Target: GSKIP domain-containing protein, MAIVPPPIPTFAEDTNQLSQEYGSFLHRVTVDDSDANRLYIKTKENVTLTVEFSSKGWKVCKVEPDDAPLQVKALENEIYEMPEGFLMAASDEFKRLWHESLVMKLSNLTRFGSDDGEEENKALHTCI

Starting antibody Fv, each chain numbered sequentially from its first residue: VH: EVQLQQSGAELVKPGASVKLSCTASGFTVRNYEMHWVKQRPEQGLEWIGRIYAKLNDIKYDPKFQGKATITADTSSNSAYLQLSSLTSEDTAVYYCSRDDILIGLDYWGQGTLVTVSA VL: DIQMTQSPSSLSASLGGKVTITCKASQDIYKNLAWYQHKPGKGPRLLIHYASKLQPGIPSRFSGSGSGRDYSFSISNLEPEDIATYYCLQGSDPPTFGGGTKLEIK

The predicted pose of the binder on its target:
């Protein structure tokens, strides 16, 4: 019985947060010169995703290069509520590293009952 | 029309510091990763580090941690490399380069010679 | 970090001839490989990116190929202006250079 709060649509803050949270699981994240809601994300497998964030979510606008795996090319024009959805689909290395990070977080919570107000603060910020 | 103009040659004493500049024309430094590369005499090219100023994302090769400091300045459209505690091992030509996410290191400066001599 | 092994370290070849240089990566680099020409007193010049894509303005006698860990670069119909040192670069984070190949025309 967990209610997941809806993501708060923010544009520049979401791009900064994606880079901060997921930068180590990726090769590179850059922001479009003229549109802060348009990102270029290079996976560790050397695939570049052009994505746009809006009130509808994260749209995968383009996958490069043209010879990227077909299952990754198929992401084009799909819309995701959260960036993890398309990142896990696009990159096996992201999927592995992100799952490892979740296991570490859960292990820390169950082992010690960690008093981590940061997770509640993040949820409160995303609900605004 | 993309160009990277680097500062002039430096002759410096051991233990001093030096700050090298790389000024861009034809693009905005803040919007690209900027890289620095070292080449000692008769040696190959060696990566030092890079900066993506828009997201304040800076990385160094561990060999240059504490030796090099990379910064960027939007108002001058420039990237900088500062080298501290200079030794003879720091005598080299230093290059800056722009990194395009689709192409890679596509434009380079002309290089700056730093000579460390007692 | 990804190690790049470039060979040979030097070459001597005749005008009009062909040379081939190789780079081997310590792991798959997904064609994230570039080739550079470097002449004294100038910055490196990008010739090829994504293993085989020739930069605008580079003559078609320059070529590259490869995938996975194994990459090659060739210059055909050698001209005097091809005297230079050539480097491969894998472009991940962090990028790493091959050791270089010094080309001389005899």
């Amino acid at each position: 019985m967990a209610i997941v709060p809806p993501p708060i649509p923010t544009f520049a803050e979401d791009t900064n947060q994606l880079s901060q949270e997921y930068g180590s699981f990726l090769h590179r994240v850059t922001v479009d010169d003229s549109d802060a809601n348009r990102l270029y994300i290079k996976t560790k497998e050397n695939v570049t995703l052009t994505v746009e964030f809006s009130s509808k979510g994260w749209k995968v606008c383009k996958v490069e290069p043209d010879d990227a795996p077909l299952q990754v090319k198929a992401l084009e024009n799909e819309i995701y509520e959260m960036p993890e959805g398309f990142l896990m689909a696009a990159s096996d290395e992201f999927k592995r590293l992100w799952h490892e990070s979740l296991v570490m977080k859960l292990s820390n919570l169950t082992r010690f009952g960690s008093d981590d107000g940061e997770e509640e603060n993040k949820a409160l910020h995303t609900c605004i | 029309e993309v160009q990277l103009q680097q500062s002039g040659a430096e002759l410096v004493k051991p233990g001093a510091s030096v700050k090298l500049s790389c000024t861009a024309s034809g693009f905005t430094v803040r919007n690209y990763e900027m890289h620095w590369v070292k080449q000692r005499p008769e040696q190959g090219l060696e990566w030092i580090g890079r900066i993506y100023a828009k997201l304040n994302d800076i990385k160094y090769d561990p060999k240059f941690q504490g030796k090099a400091t990379i910064t960027a300045d939007t108002s001058s459209n420039s990237a900088y490399l500062q080298l501290s505690s200079l030794t003879s091992e720091d005598t080299a030509v230093y290059y800056c380069s722009r990194d395009d996410i689709l192409i890679g290191l596509d434009y380079w400066g002309q290089g700056t010679l730093v000579t460390v001599s007692a | 970090d990804i190690q790049m092994t470039q060979s040979p370290s030097s070459l001597s070849a005749s005008l009009g001839g062909k040379v081939t240089i190789t780079c081997k990566a310590s792991q798959d680099i997904y064609k994230n490989l570039a080739w550079y020409q470097h002449k004294p007193g100038k910055g490196p010049r990008l010739l090829i990116h994504y293993a085989s894509k020739l930069q605008p303005g580079i003559p078609s006698r320059f070529s590259g190929s490869g995938s996975g860990r194994d990459y090659s670069f060739s210059i055909s119909n050698l001209e005097p202006e091809d005297i230079a040192t050539y480097y491969c670069l894998q472009g991940s984070d962090p990028p790493t250079f091959g050791g270089g190949t010094k080309l001389e025309i005899k």

Each effect reported here rests on how a structure prediction model scores the interface, so structures and outcomes alike are computed, not measured.

## Trial 1: heavy-chain positions 54 and 102

The mutant carrying heavy-chain Lys54→Arg and heavy-chain Leu102→Phe shows improved predicted binding to the target. Residue 54 sits in CDR-H2, where Lys54 packs against target Val31 and hydrogen-bonds to the backbone of target Asp32. Arg54 keeps the positive charge and the Val31 contact but gives up that hydrogen bond. Residue 102 is in CDR-H3. Leu102 packs on target Thr48 and Glu64, and Phe102 holds both while adding target Tyr40. The larger aromatic side chain probably helps by covering more of the target, although the two mutations are not separated. Both are carried forward in the working design.

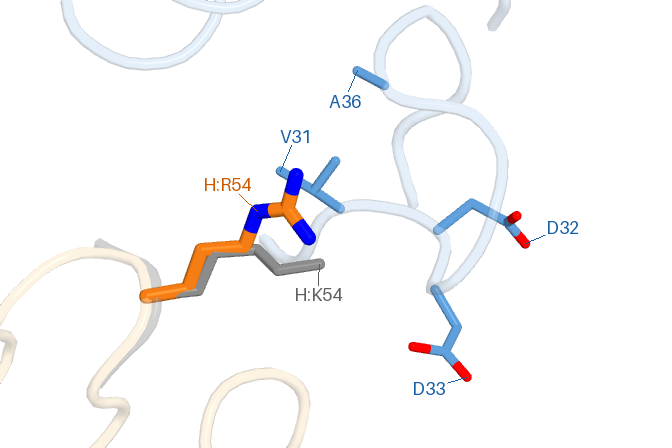
Close-up of heavy-chain Lys54→Arg near target Val31, Asp32, Asp33 and Ala36, with the old side chain gray, the new one orange and the target's residues blue. Dashes in these pictures mark polar contacts in a single prediction; the text follows the consensus of the predictions, so the two can differ.

## Trial 2: heavy-chain position 101 and light-chain position 91

In terms of binding the target, heavy-chain Ile101→Leu with light-chain Gly91→Ser presumably makes the binder far inferior to the working design. Ile101, in CDR-H3, packs on target Arg28, Tyr40 and Lys42, and its backbone hydrogen-bonds to Lys42. Leu101 keeps all of this. In CDR-L3, residue 91 keeps its backbone hydrogen bond to target His27 as serine. The visible losses lie elsewhere: heavy-chain Phe102 no longer packs on target Tyr40 or Glu64, and light-chain Tyr30 loses its backbone hydrogen bond to target Asn46. These may contribute, but the contacts at the mutated positions don't explain so large a drop. The working design stays as it was.

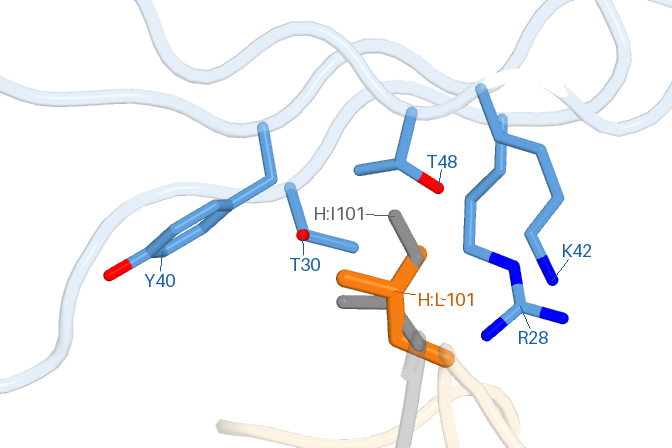
Close-up of heavy-chain Ile101→Leu near target Arg28, Thr30, Tyr40, Lys42 and Thr48.

## Trial 3: heavy-chain position 99 and light-chain position 32

In the mutant with heavy-chain Asp99→Glu and light-chain Asn32→Asp, the binder's predicted hold on the target is about unchanged. Asp99, in CDR-H3, forms a salt bridge with target Arg28, and Glu99 forms it too. Asn32, in CDR-L1, packs on target Asn46, as does Asp32. A hydrogen bond from heavy-chain Asn31 to target Asp33 disappears without a visible penalty. The level result likely reflects the acidic charge kept at 99 and the similar size kept at 32. Neither mutation is carried forward.

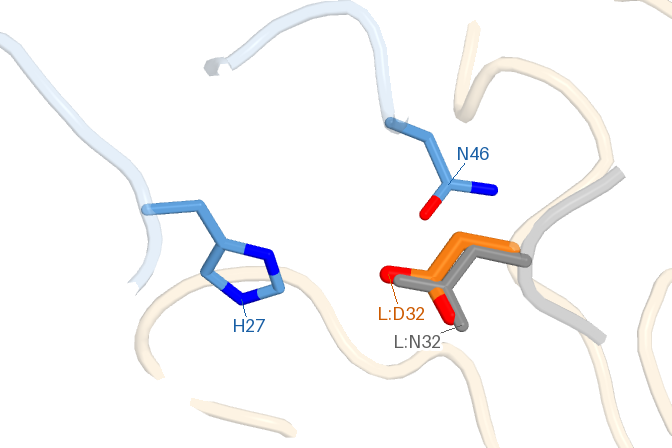
Close-up of light-chain Asn32→Asp near target His27 and Asn46.

## Trial 4: light-chain positions 30 and 50

The mutant with light-chain Tyr30→Trp and light-chain Tyr50→Met shows reduced predicted binding to the target. Tyr30, in CDR-L1, packs on target Glu45 and makes a backbone hydrogen bond to Asn46; Trp30 does the same. The change is clearer in CDR-L2. Tyr50 packs on target Pro65 and Asp67 and hydrogen-bonds to Asp67, whereas Met50 packs on Pro65 and Asn46 and leaves Asp67 alone. The neighbouring salt bridge from light-chain Lys31 to Asp67 goes as well. Methionine has no hydroxyl to offer an acidic partner, which probably accounts for part of the loss. The working design is kept.

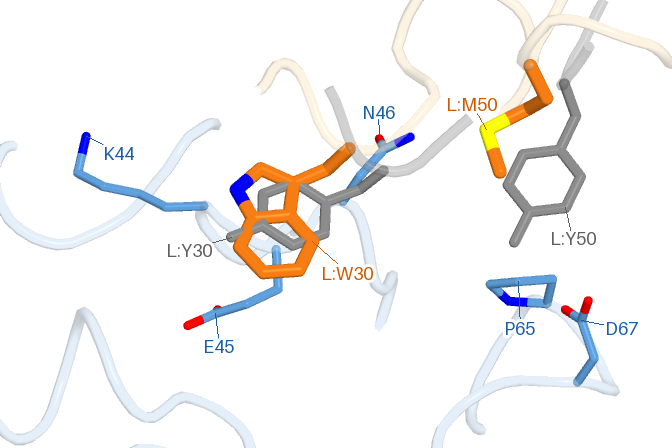
Close-up of light-chain Tyr30→Trp and Tyr50→Met near target Lys44, Glu45, Asn46, Pro65 and Asp67.

## Trial 5: heavy-chain position 99 and light-chain position 92

In terms of binding the target, heavy-chain Asp99→Pro with light-chain Ser92→Thr presumably makes the binder inferior to the working design. Asp99 pairs with target Arg28 through a salt bridge. Pro99 has no charge and settles into no steady contact. In CDR-L3, Ser92 only grazes target His27, and Thr92 does no more. Contacts in the other heavy-chain loops shift too: Tyr52 trades the backbone of target Val31 for that of Val29 and stops packing on Thr30. The missing negative charge opposite Arg28 is a likely contributor, since glutamate at 99 kept the salt bridge in a mutant predicted to hold level. Neither mutation is adopted.

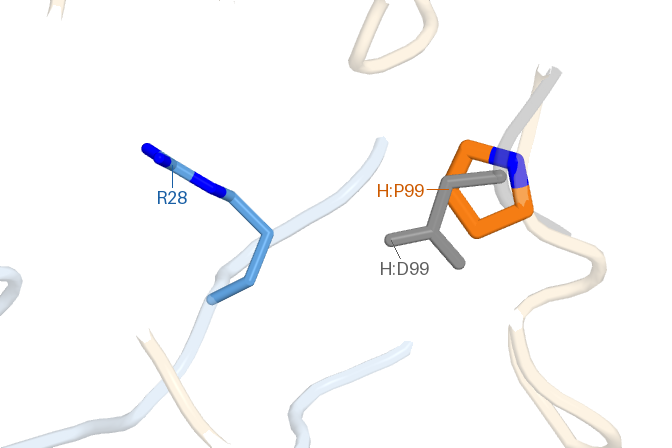
Close-up of heavy-chain Asp99→Pro near target Arg28.

## Trial 6: heavy-chain position 101 and light-chain position 50

In the mutant with heavy-chain Ile101→Thr and light-chain Tyr50→Pro, the binder's predicted hold on the target is much weaker. Thr101 keeps the backbone hydrogen bond to target Lys42 and gains one to Thr30, but it no longer packs on Arg28, Tyr40 or Lys42. Pro50 makes no steady contact, so the packing on Pro65 and Asp67 and the hydrogen bond to Asp67 all vanish, and light-chain Lys31 again loses its salt bridge with Asp67. A smaller, more polar residue at 101 and the loss of the tyrosine at 50 could both contribute; the pair can't be split. The working design is unchanged.

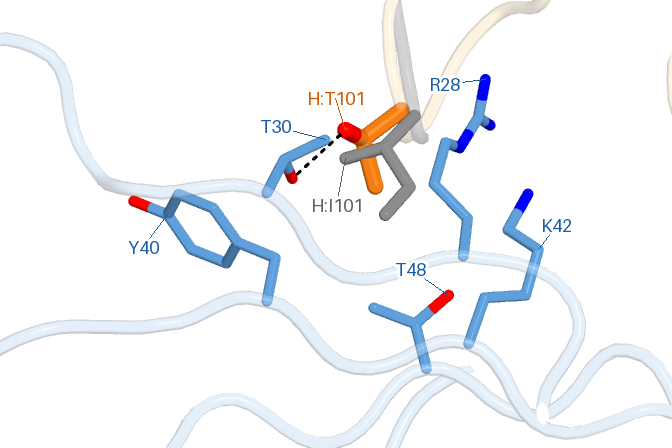
Close-up of heavy-chain Ile101→Thr near target Arg28, Thr30, Tyr40, Lys42 and Thr48.

## Trial 7: light-chain positions 32 and 91

The mutant with light-chain Asn32→Glu and light-chain Gly91→Tyr shows strongly reduced predicted binding to the target. Glu32 still packs on target Asn46 and even gains a salt bridge with target Lys42. Tyr91, however, loses the backbone hydrogen bond that Gly91 makes to target His27. Nearby, light-chain Tyr30 lets go of Glu45 and Asn46, and light-chain Tyr50 stops packing on Asp67. A bulky side chain in place of glycine may be what disturbs this side of the interface, though Glu32 can't be cleared of blame. Both mutations are dropped.

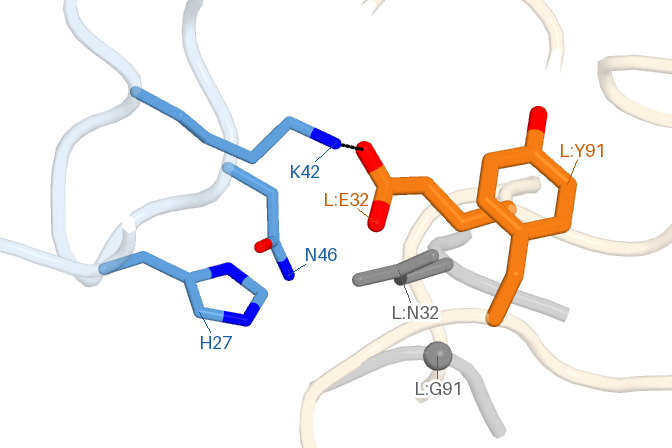
Close-up of light-chain Asn32→Glu and Gly91→Tyr near target His27, Lys42 and Asn46.

## Trial 8: heavy-chain positions 55 and 101

In terms of binding the target, heavy-chain Leu55→Thr with heavy-chain Ile101→Val presumably leaves the binder about on par with the working design. Leu55, in CDR-H2, only brushes target Thr15, Asn16, Ser19 and Val29 at this stage, and Thr55 brushes Asn16 and Ser19. Val101 retains the packing on target Arg28, Tyr40 and Lys42 and the backbone hydrogen bond to Lys42. The light-chain Gly91 hydrogen bond to His27 drops out, while heavy-chain Thr28 and Tyr32 pick up contacts with Asp33. Valine is close to isoleucine in shape and just as greasy, which probably explains why it is tolerated. The working design carries on without either mutation.

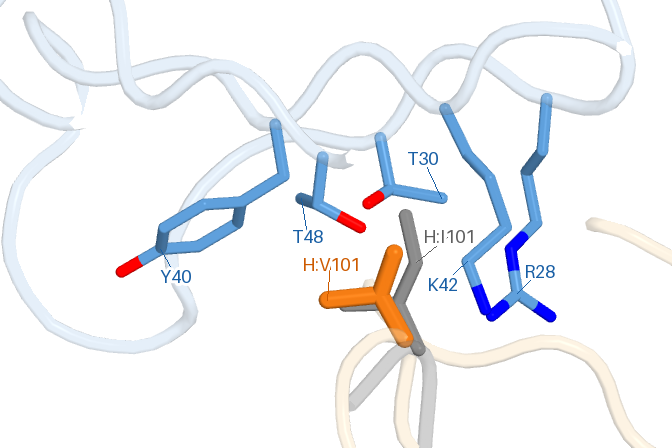
Close-up of heavy-chain Ile101→Val near target Arg28, Thr30, Tyr40, Lys42 and Thr48.

## Trial 9: light-chain positions 50 and 93

In the mutant with light-chain Tyr50→Phe and light-chain Asp93→Ser, the binder's predicted hold on the target is much weaker. Phe50 keeps the aromatic ring and still packs on target Pro65, but loses both the packing and the hydrogen bond to Asp67. Light-chain Lys31 loses its salt bridge with Asp67 once more. In CDR-L3, Asp93 packs on target His27 and makes a backbone hydrogen bond to it; Ser93 barely reaches it. Phenylalanine differs from tyrosine only by the missing hydroxyl, so that group probably matters, but the loss at 93 may weigh as much. Nothing is carried forward.

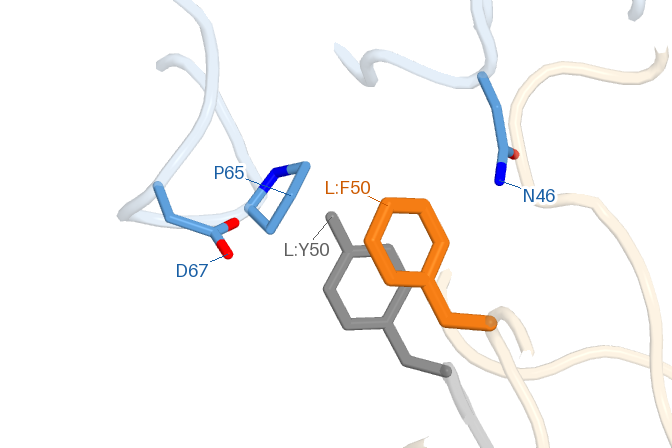
Close-up of light-chain Tyr50→Phe near target Asn46, Pro65 and Asp67.

## Trial 10: heavy-chain position 101 and light-chain position 31

The mutant with heavy-chain Ile101→Trp and light-chain Lys31→Leu shows strongly reduced predicted binding to the target. The model can't place either new side chain reliably, so their contacts are not worth reading. What is certain is the chemistry removed: uncharged Leu31 can't form the salt bridge that Lys31 makes with target Asp67. Trp101 is also far larger than the isoleucine it replaces, and may not fit where Ile101 packs. The working design stands.

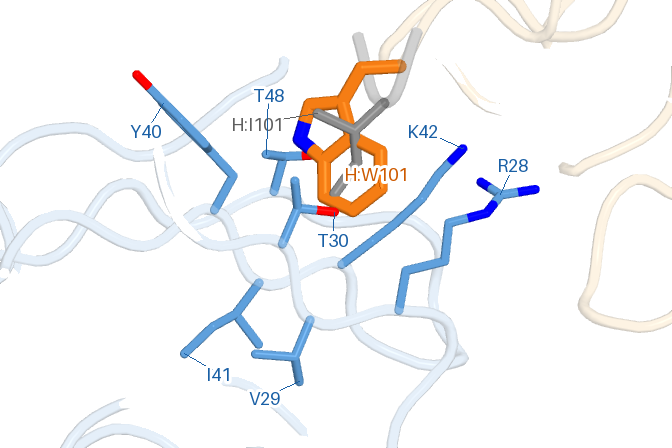
Close-up of heavy-chain Ile101→Trp near target Arg28, Val29, Thr30, Tyr40, Ile41, Lys42 and Thr48.

## Trial 11: heavy-chain positions 31 and 55

In terms of binding the target, heavy-chain Asn31→Phe with heavy-chain Leu55→Thr presumably makes the binder roughly equal to the working design. Asn31, in CDR-H1, packs on target Asp33 and hydrogen-bonds to it; Phe31 keeps only the packing. Thr55 finds no steady contact, but Leu55 has only marginal ones to lose. The Asn31 hydrogen bond therefore seems to count for little, in line with its harmless loss in Trial 3. Neither mutation is kept.

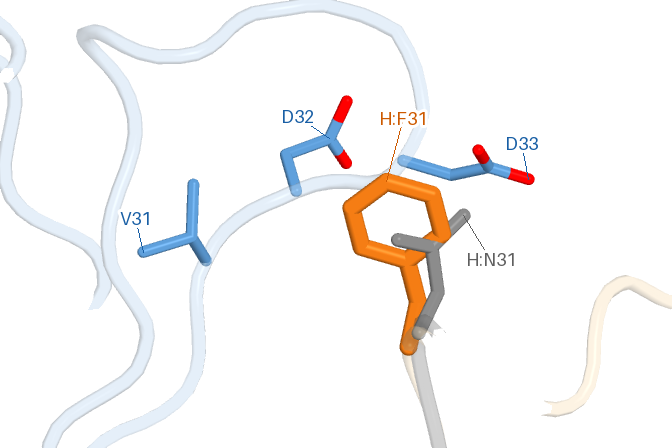
Close-up of heavy-chain Asn31→Phe near target Val31, Asp32 and Asp33.

## Trial 12: heavy-chain position 32 and light-chain position 95

In the mutant with heavy-chain Tyr32→Lys and light-chain Pro95→Leu, the binder's predicted hold on the target is stronger. Tyr32, in CDR-H1, has no steady contact, and Lys32 just touches target Asp33. Pro95, in CDR-L3, is likewise idle, and Leu95 just touches target Arg28. Elsewhere, heavy-chain Leu55 now packs on target Val31 and heavy-chain Ile101 on Thr30, while Asn31 loses its hydrogen bond to Asp33. A positive charge near Asp33 is plausibly favorable, but such faint direct contacts don't fully explain the gain. Both mutations join the working design.

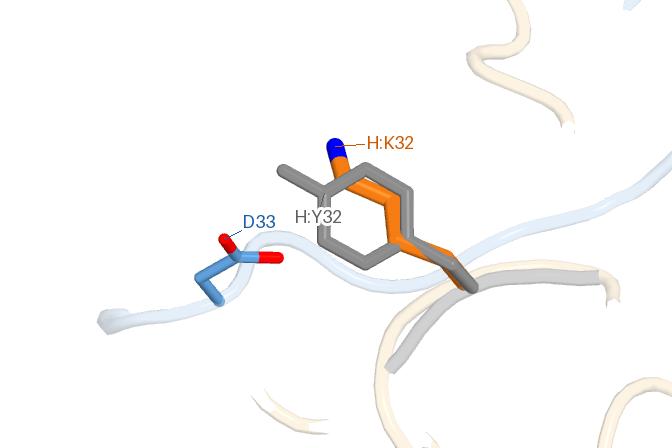
Close-up of heavy-chain Tyr32→Lys near target Asp33.

## Trial 13: heavy-chain position 55 and light-chain position 30

The mutant with heavy-chain Leu55→Val and light-chain Tyr30→Phe shows reduced predicted binding to the target. In the updated working design, Leu55 packs on target Asn16, Val29 and Val31; the shorter Val55 reaches only Asn16. Phe30 preserves the Glu45 packing and the backbone hydrogen bond to Asn46. Heavy-chain Arg54 gains a hydrogen bond to Asn16 and Asp99 a salt bridge with Arg28, yet these don't make up the difference. Lost hydrophobic packing at 55 is the likelier cause, though the mutations come together. The working design is retained.

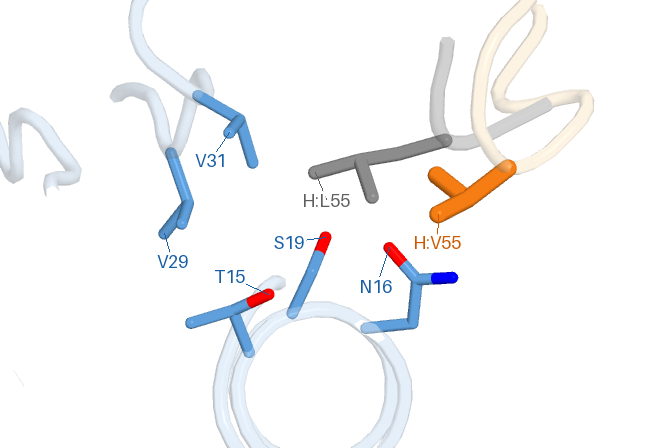
Close-up of heavy-chain Leu55→Val near target Thr15, Asn16, Ser19, Val29 and Val31.

## Trial 14: heavy-chain position 55 and light-chain position 32

In terms of binding the target, heavy-chain Leu55→Arg with light-chain Asn32→Ile presumably makes the binder far inferior to the working design. Arg55 swaps the hydrophobic packing for contacts with target Ser19 and a hydrogen bond to the backbone of Val29. Ile32 still packs on target Asn46 and adds His27. Meanwhile light-chain Tyr50 and Lys31 both lose their bonds to Asp67. A charged side chain is a poor substitute for leucine beside valines, which may be part of the reason. Neither mutation is carried forward.

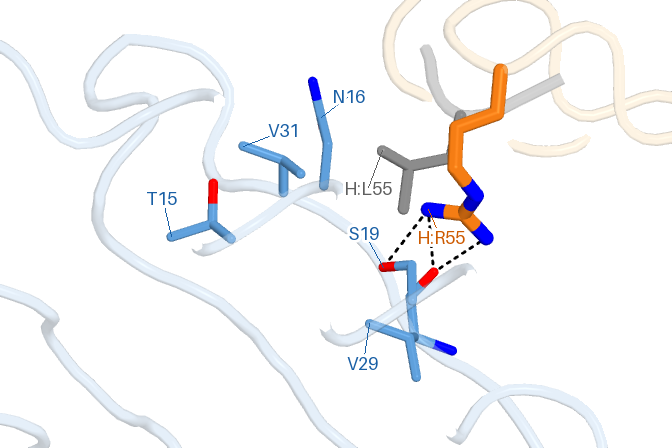
Close-up of heavy-chain Leu55→Arg near target Thr15, Asn16, Ser19, Val29 and Val31.

The overall best is thus the working design from Trial 12, with heavy-chain Tyr32→Lys, Lys54→Arg and Leu102→Phe and light-chain Pro95→Leu. It is predicted to bind far better than the start: VH: EVQLQQSGAELVKPGASVKLSCTASGFTVRNKEMHWVKQRPEQGLEWIGRIYARLNDIKYDPKFQGKATITADTSSNSAYLQLSSLTSEDTAVYYCSRDDIFIGLDYWGQGTLVTVSA VL: DIQMTQSPSSLSASLGGKVTITCKASQDIYKNLAWYQHKPGKGPRLLIHYASKLQPGIPSRFSGSGSGRDYSFSISNLEPEDIATYYCLQGSDPLTFGGGTKLEIK

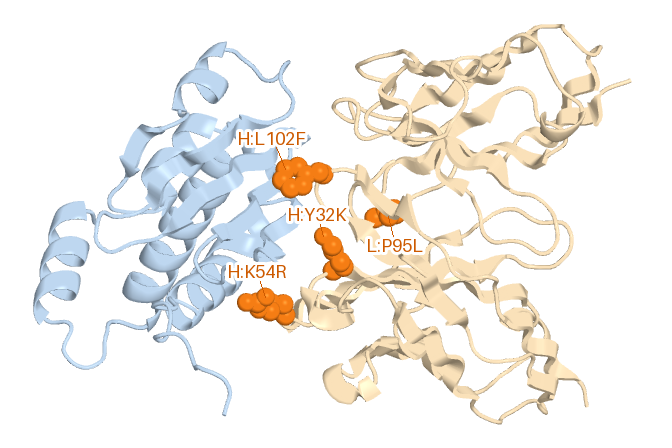
The whole final complex, target pale blue and binder pale orange, with the side chains that differ from the start as orange spheres.

## What this target wants from a binder

The predictions favor a compact hydrophobic residue at heavy-chain 101, set against target Arg28, Tyr40 and Lys42. Isoleucine serves, and valine passes; leucine, threonine and tryptophan all appear in much weaker mutants, each with a second mutation sharing the blame. Beside it, an aromatic at 102 looks useful against Tyr40, Thr48 and Glu64. At heavy-chain 55, leucine suits the valines once it packs there. Threonine is tolerated while that contact is marginal, but valine and arginine accompany losses later.

On the light chain, target Asp67 is the anchor. The predictions favor tyrosine at 50, for its ring and its hydroxyl, and lysine at 31, for its charge. Every replacement of Tyr50 loses the Asp67 hydrogen bond and comes with weaker predicted binding. Glycine at 91 is best left alone, as both serine and tyrosine coincide with large drops. Position 32 accepts asparagine or aspartate, while glutamate and isoleucine appear only in poor mutants.

Target Arg28 calls for acidic partners: heavy-chain Glu33 and light-chain Asp93 pair with it in the final model, and an acid at heavy-chain 99 is safer than proline. Near target Asp33, positive charge at heavy-chain 32 looks welcome, while Asn31 can be varied. What to avoid is removing charge opposite Asp67 or Arg28, or putting polar or oversized side chains where Ile101 packs.